How does an antibody recognize a surface where acidic and basic side chains lie side by side, next to a loop that offers bare backbone? Each polar group it buries gives up water and needs a partner in return. That is the problem posed by this largely helical site on an XRE family transcriptional regulator.

Target sequence: MISNLIKNDIERNPRMKRTYQDQDEALEFAMAVVKLRDELGWSQRKLADALGKPQSTIARIENGDSKPNLDTMEAIARVTNKQLKIAYI

Starting antibody Fv: VH: EVQLVQSGAEVKKPGSSVKVSCKASGGTSNDYSVSWVRQAPGQGLEWMGGIYSVLGIINYAQKFQGRVTITADESTSTAYMELSSLRSEDTAVYYCARKEYTRNLDSTISWGQGTLVTVSS VL: NFMLTQPHSVSESPGKTVTISCTRSSGSIGDNNVYWYQQRPGSAPTTVIYRSTNRASGVPDRFSGSIDSSSNSASLTISGLKTEDEADYYCQSTDDSTLAKVFGGGTKLTVL

Predicted complex (target, then binder):
């Protein structure tokens, strides 16, 4: 099971806990951006152009390679005419 | 992988309605979209409308606005498309196509087997 | 609102390469994602390409998708043609003003 491999890796190297948490958070943001673009049918280029960013920036966010900051998520909401809602659970 | 099973073929009279079901199995996400696409005999694919589960957004093709109703039942993992005021030109195979949004970011579209609806007097 | 125009049919010999075009009538082809579907006779469609250039799971790497802004078109390219590739192929994009999905008219690929 994949989760057991992660738990074992953390037990062997506790610094890996932060790395796995950062990857999981990046994937949550990636999924949110992918779903928003899919609803609108926008290409990555279209979203990037609207933000004034390189297309590679959007690609890295959507692949989970880069975790966007709050300013970026708010900008995405603004250019797509959406509201960003955040909650602690 | 998600598997989609649609309801069986139907023969309908002009002026009546048909409701086609599309049941998903093997799916792991409540975050999905379903499109309904039809294909008249010897013709191409034609989009009718779709639903986004989490967003609760339903979009209809202008051609079918007012005649088509798309719904979903989360408890049974089943999407529905109802077409009313049937005409002979509505004779077609009706397909559902489902996209699940998962953490691995693999946007895979699954297609149902199709439902033949024949409208004849 | 726009249309997607595909050739009615294309044919090519086994082992060769074929390209199926999908030309957008208005607005930019690059603004909205393009999908490609394969439909064998009597069967439901299956997805070949999603988000313009990505192969769906299980699709051979001899299938590829591309966008050409200068001709305002998308292309499906199939190299190393096999007789099993004989099918109808449809492109599809999104009209973001209506959120409607737009299909091309379809292309019948014959492998002779």

All structures and binding effects here are predicted by a model, and none is an experimental result. Numbering is sequential along each chain. Binder residues are marked VH or VL, and unmarked residues belong to the target. Each variant is made from the running best, initially the starting design.

What happens when VH R103D, VL G30N and VL D96L are combined? VH Arg103 forms salt bridges with Asp24 and Glu28, the VL Gly30 backbone hydrogen-bonds to Ser43, and VL Asp96 hydrogen-bonds to Trp42 and pairs with Lys46. The variant ranks far worse and has no reliable pose. An acid facing two acids and a lost partner for Lys46 are both plausible causes.

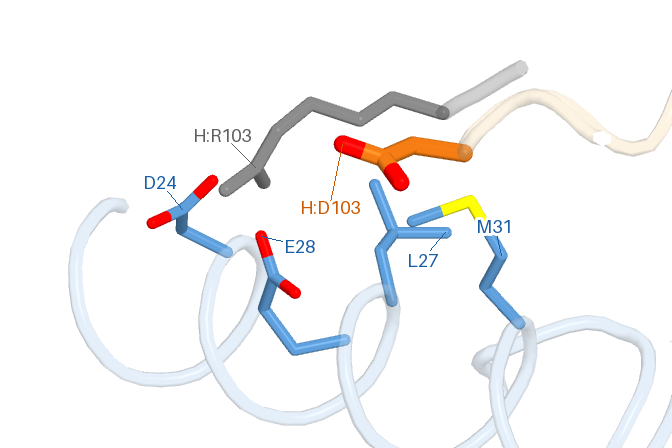
VH R103D laid onto the earlier pose near Asp24 and Glu28, with the old side chain gray, the new one orange and target residues blue. Here and below, any dashes link polar atoms that lie close in one sampled model; the text goes by what most predictions agree on, which may be fewer bonds.

How do VH S107W, VL N32V and VL D96W fare together? VH Ser107 has no steady contact, VL Asn32 hydrogen-bonds to the Gly41 backbone, and VL Asp96 holds Trp42 and Lys46. Predicted affinity falls sharply, and the binder's placement becomes uncertain. Added bulk or lost polar contacts could be responsible.

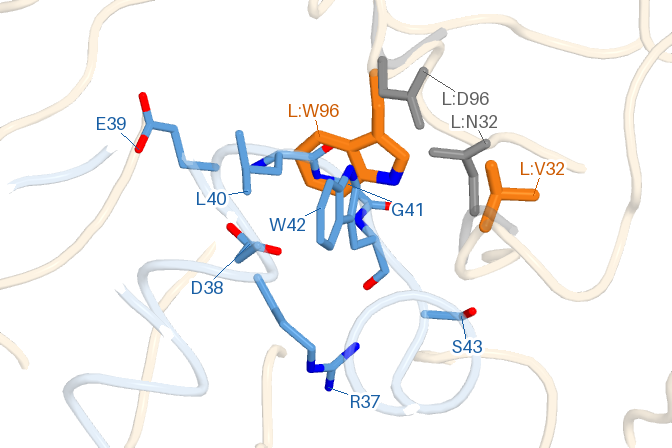
VL D96W and N32V laid onto the earlier pose, beside Arg37 through Ser43.

What does VL D31I do alone? VL Asp31 makes a salt bridge with Lys46 and a backbone-to-backbone hydrogen bond with Ser43. The modelled interaction gets much weaker, with no dependable structure. Isoleucine cannot pair with lysine, and its branching may also disturb the backbone contact.

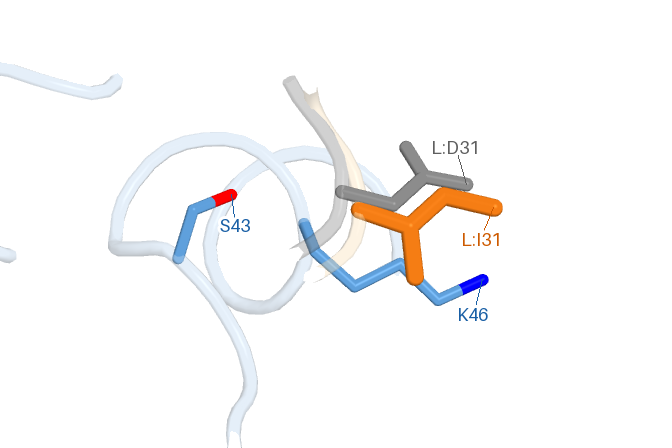
VL D31I with Ser43 and Lys46.

What follows from VH R103Y, at the arginine that pairs with Asp24 and Glu28? The rank is essentially unchanged, and the mutation is not kept. The tyrosine rests against Leu27, so nonpolar packing may make up for salt bridges of modest worth.

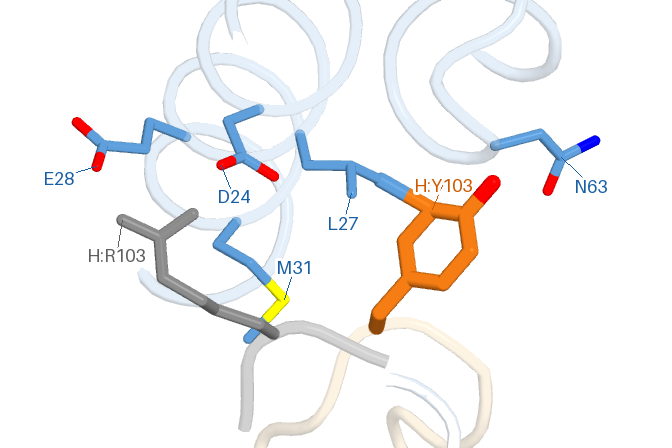
VH R103Y among Asp24, Leu27, Glu28 and Met31.

How does the design respond to VL N33A? VL Asn33 bonds to the Gly41 backbone through its own backbone, and to the Trp42 backbone through its side chain. This variant underperforms badly in silico and cannot be placed with confidence. Alanine lacks the side-chain amide, which probably helps align the two loops.

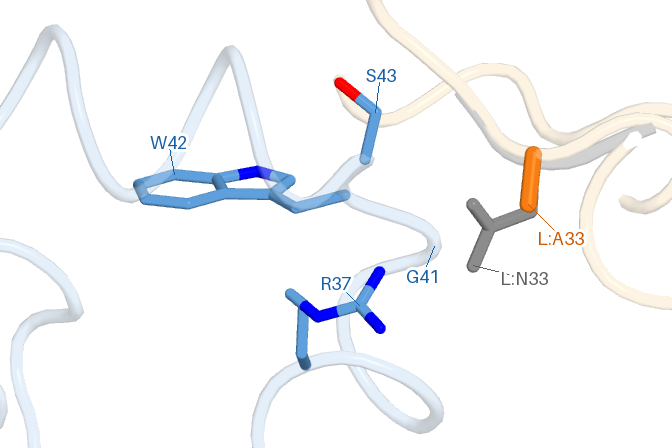
VL N33A beside Gly41, Trp42 and Ser43.

And VL N32E, where the asparagine hydrogen-bonds to the Gly41 backbone? Predicted affinity holds about level, so the running best stands. The glutamate lies against Gly41 and forms a salt bridge with Lys46, apparently an even trade for the hydrogen bond.

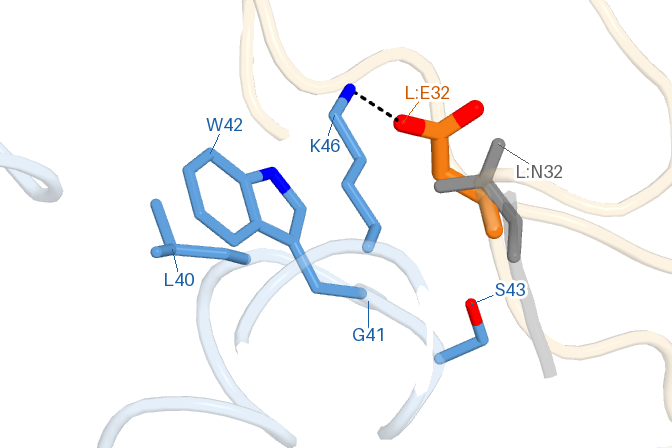
VL N32E with Gly41, Trp42 and Lys46.

What is the effect of VH Y101N? The tyrosine lies across Lys35 and Asp38 and hydrogen-bonds to the latter. The variant ranks far worse, and no clear binding mode emerges. Asparagine is polar too, but probably lacks the reach and packing surface of the ring.

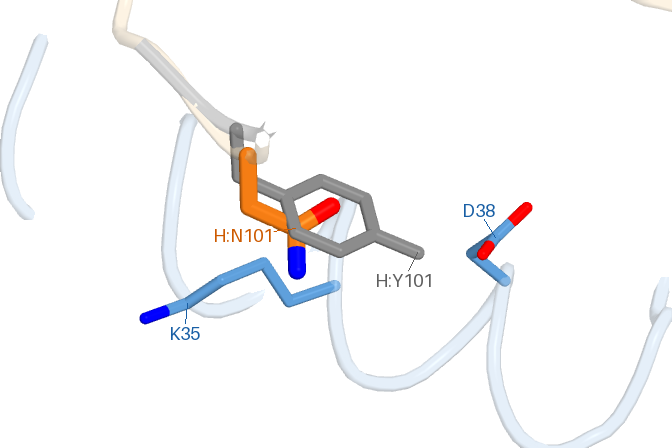
VH Y101N laid onto the earlier pose, with Lys35 and Asp38.

Where do VH Y52H, VH L105Y and VL N33I lead? VH Tyr52 touches Glu39, VH Leu105 touches Met31 and Asn63, and VL Asn33 holds the backbone of Gly41 and Trp42. The modelled interaction gets weaker, and the pose is unresolved. Losing the VL Asn33 amide would fit the alanine result, though the other mutations may contribute.

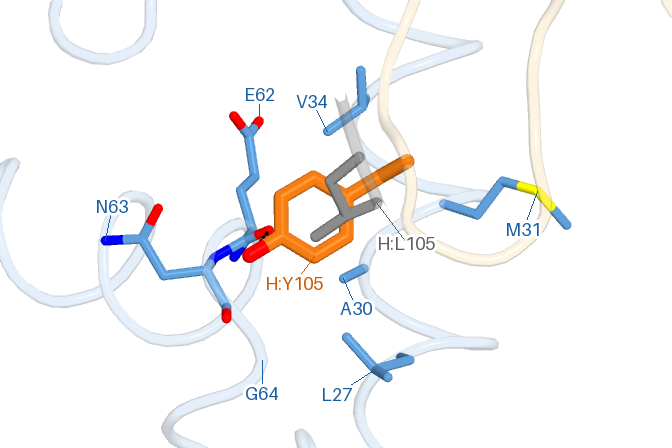
VH L105Y among Leu27, Ala30, Met31 and Asn63.

What about VH K99E with VL G30H and VL L99W? VH Lys99 forms a salt bridge with Asp38, the VL Gly30 backbone bonds to Ser43, and VL Leu99 leans on Leu40. Predicted affinity falls steeply, leaving no trustworthy contacts to inspect. Repulsion from Asp38 is a reasonable suspect, as is crowding by the two new rings.

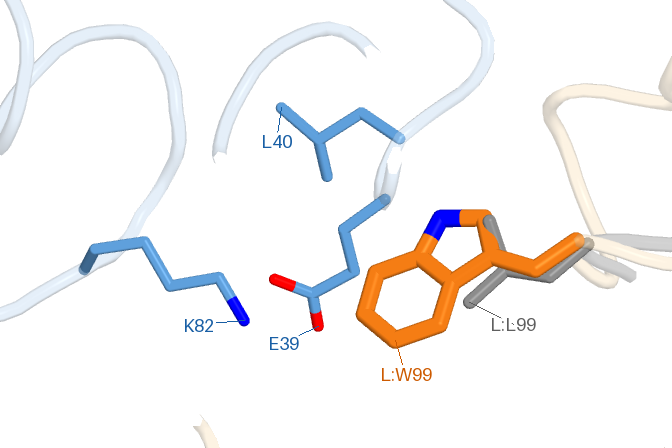
VL L99W near Glu39, Leu40 and Lys82.

How does a variant with VH Y52K, VL T94Y and VL D96Y compare? VH Tyr52 contacts Glu39, VL Thr94 sits against Gly41, and VL Asp96 engages Trp42 and Lys46. It ranks far worse and has no settled pose. The acid facing Lys46 is again missing, and two tyrosines may overfill the space, but these effects cannot be separated.

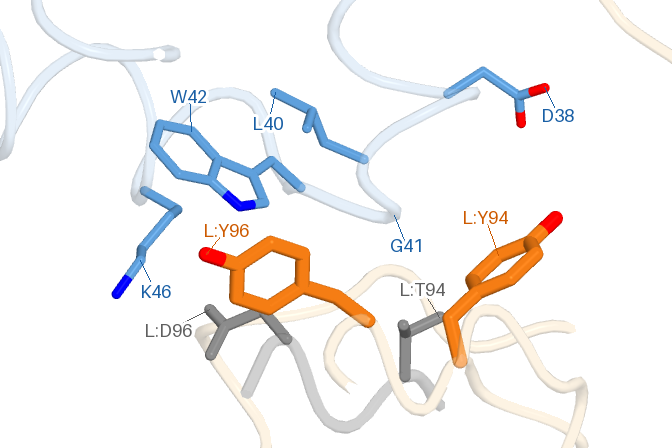
VL D96Y and T94Y around Gly41, Trp42 and Lys46.

What comes of VL R51H, at an arginine close to the likewise positive Arg37? The variant outperforms the start in silico and becomes the running best. The histidine hydrogen-bonds to Asp38, and VH Arg103 gains a bond to the Asp24 backbone. The new bonds probably help, perhaps along with reduced repulsion.

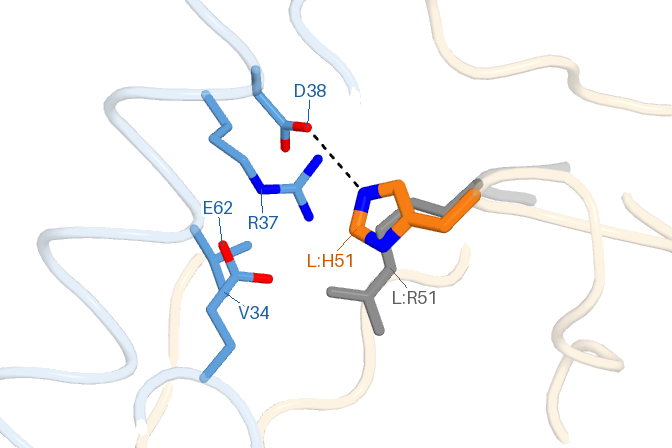
VL R51H near Val34, Arg37 and Asp38.

What if VL H51V replaces that histidine, which bonds to Asp38? Predicted affinity falls, so histidine stays. Valine makes no lasting contact, VH Arg103 loses its bond to the Asp24 backbone, and VH Leu105 loses a contact with Ala30. Since valine is uncharged, the benefit of histidine seems to go beyond removing a charge.

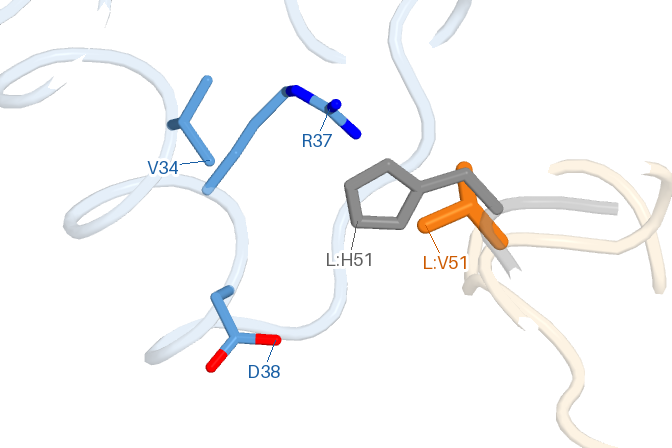
VL H51V with Val34, Arg37 and Asp38.

What does VL D96F do by itself? In the running best, the aspartate lies against Trp42 and pairs with Lys46. The modelled interaction gets far weaker, and the complex has no reliable geometry. This single mutation suggests that a ring cannot stand in for the small acid, consistent with all three combinations that removed it.

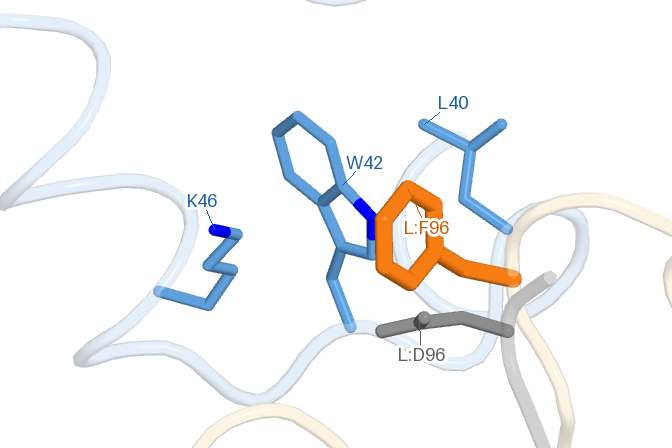
VL D96F beside Leu40, Trp42 and Lys46.

How does VL T94L fare, where threonine sits against Gly41? It underperforms the running best in silico. Leucine still touches Gly41 and VL Asp31 picks up a salt bridge with Lys46, but VL His51 loses its bond to Asp38. The larger side chain may shift the fit of neighboring loops.

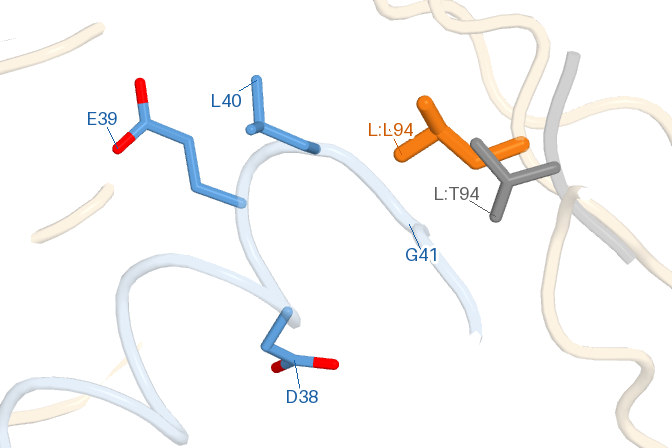
VL T94L alongside Asp38 through Gly41.

What changes with VH Y52S? The tyrosine now lies against Asp38 and Glu39 and hydrogen-bonds to the Asp38 backbone. Predicted affinity rises, making this the running best. VH Ser52 and VH Ser33 both hydrogen-bond to Glu39, and VH Val54 meets Lys35 and Glu39, although VH Arg103 releases the Asp24 backbone. A small hydroxyl side chain probably lets these loops close around the glutamate.

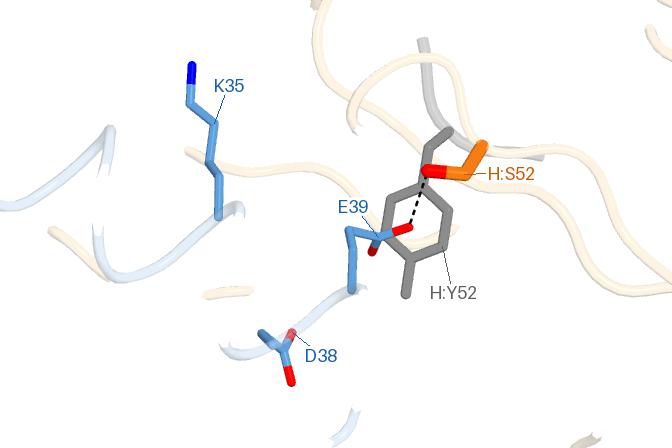
VH Y52S with Lys35, Asp38 and Glu39.

What do VH D106E, VL N32M and VL H51R do together? VH Asp106 has no steady contact, VL Asn32 bonds to the Gly41 backbone, and VL His51 touches and bonds to Asp38. The variant ranks better and is carried forward. VL Met32 spreads over Gly41, Trp42 and Lys46, VL Arg51 touches Asp38 but is again near Arg37, and VH Glu106 finds no stable partner. Elsewhere, VH Ser107 takes over from VH Tyr101 in hydrogen-bonding to Asp38, VH Tyr101 reaches Val34, and VL Asn33 settles against Gly41, while VL Asp31 stops packing against Lys46. Methionine packing may outweigh the restored repulsion, but no mutation can be credited alone.

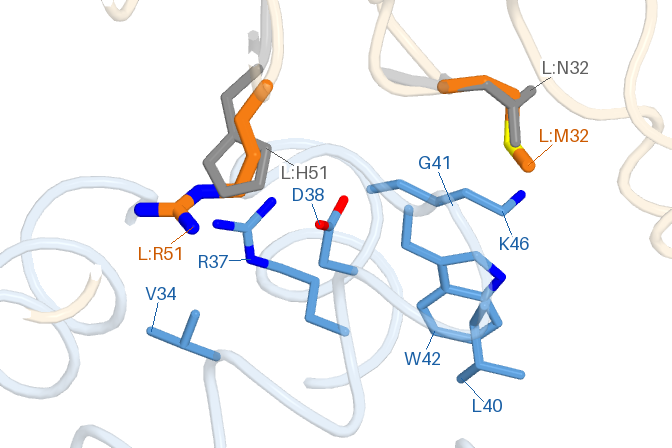
VL N32M and H51R with Arg37, Asp38, Gly41, Trp42 and Lys46.

That variant is the overall best. It ranks far better than the start, and its interface is predicted with confidence. It carries VH Y52S, VH D106E and VL N32M, with VL position 51 back at arginine.

Final sequence: VH: EVQLVQSGAEVKKPGSSVKVSCKASGGTSNDYSVSWVRQAPGQGLEWMGGISSVLGIINYAQKFQGRVTITADESTSTAYMELSSLRSEDTAVYYCARKEYTRNLESTISWGQGTLVTVSS VL: NFMLTQPHSVSESPGKTVTISCTRSSGSIGDMNVYWYQQRPGSAPTTVIYRSTNRASGVPDRFSGSIDSSSNSASLTISGLKTEDEADYYCQSTDDSTLAKVFGGGTKLTVL

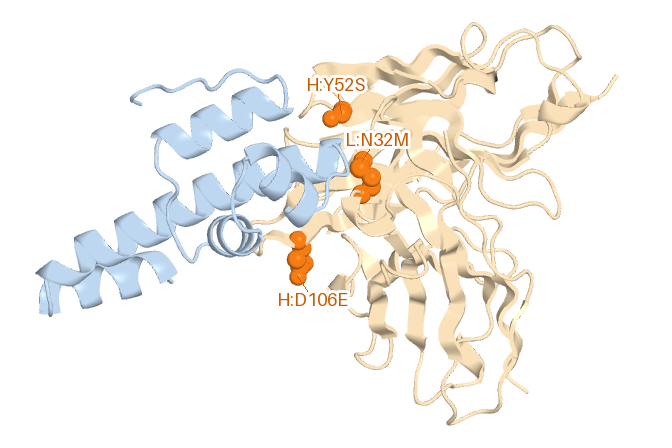
The final complex, with the target pale blue, the binder pale orange and side chains that differ from the start as orange spheres.

The predictions favor a binder that holds the Gly41 to Ser43 loop with precise polar contacts. That means an amide at VL 33 for the target backbone, and acids at VL 31 and VL 96 for Arg45 and Lys46. Along the helix bearing Lys35, Asp38 and Glu39, they favor tyrosine at VH 101 and a small hydroxyl at VH 52. Lysine at VH 99 probably suits Asp38, and methionine at VL 32 may add useful packing, though both inferences rest on combined mutations. At VL 51, histidine is preferred in single comparisons, yet arginine is tolerated, and VH 103 accepts either arginine or tyrosine. The predictions argue against hydrophobic replacements at VL 31, 33 and 96, extra bulk at VL 94, and trading the VH 101 ring for a short amide.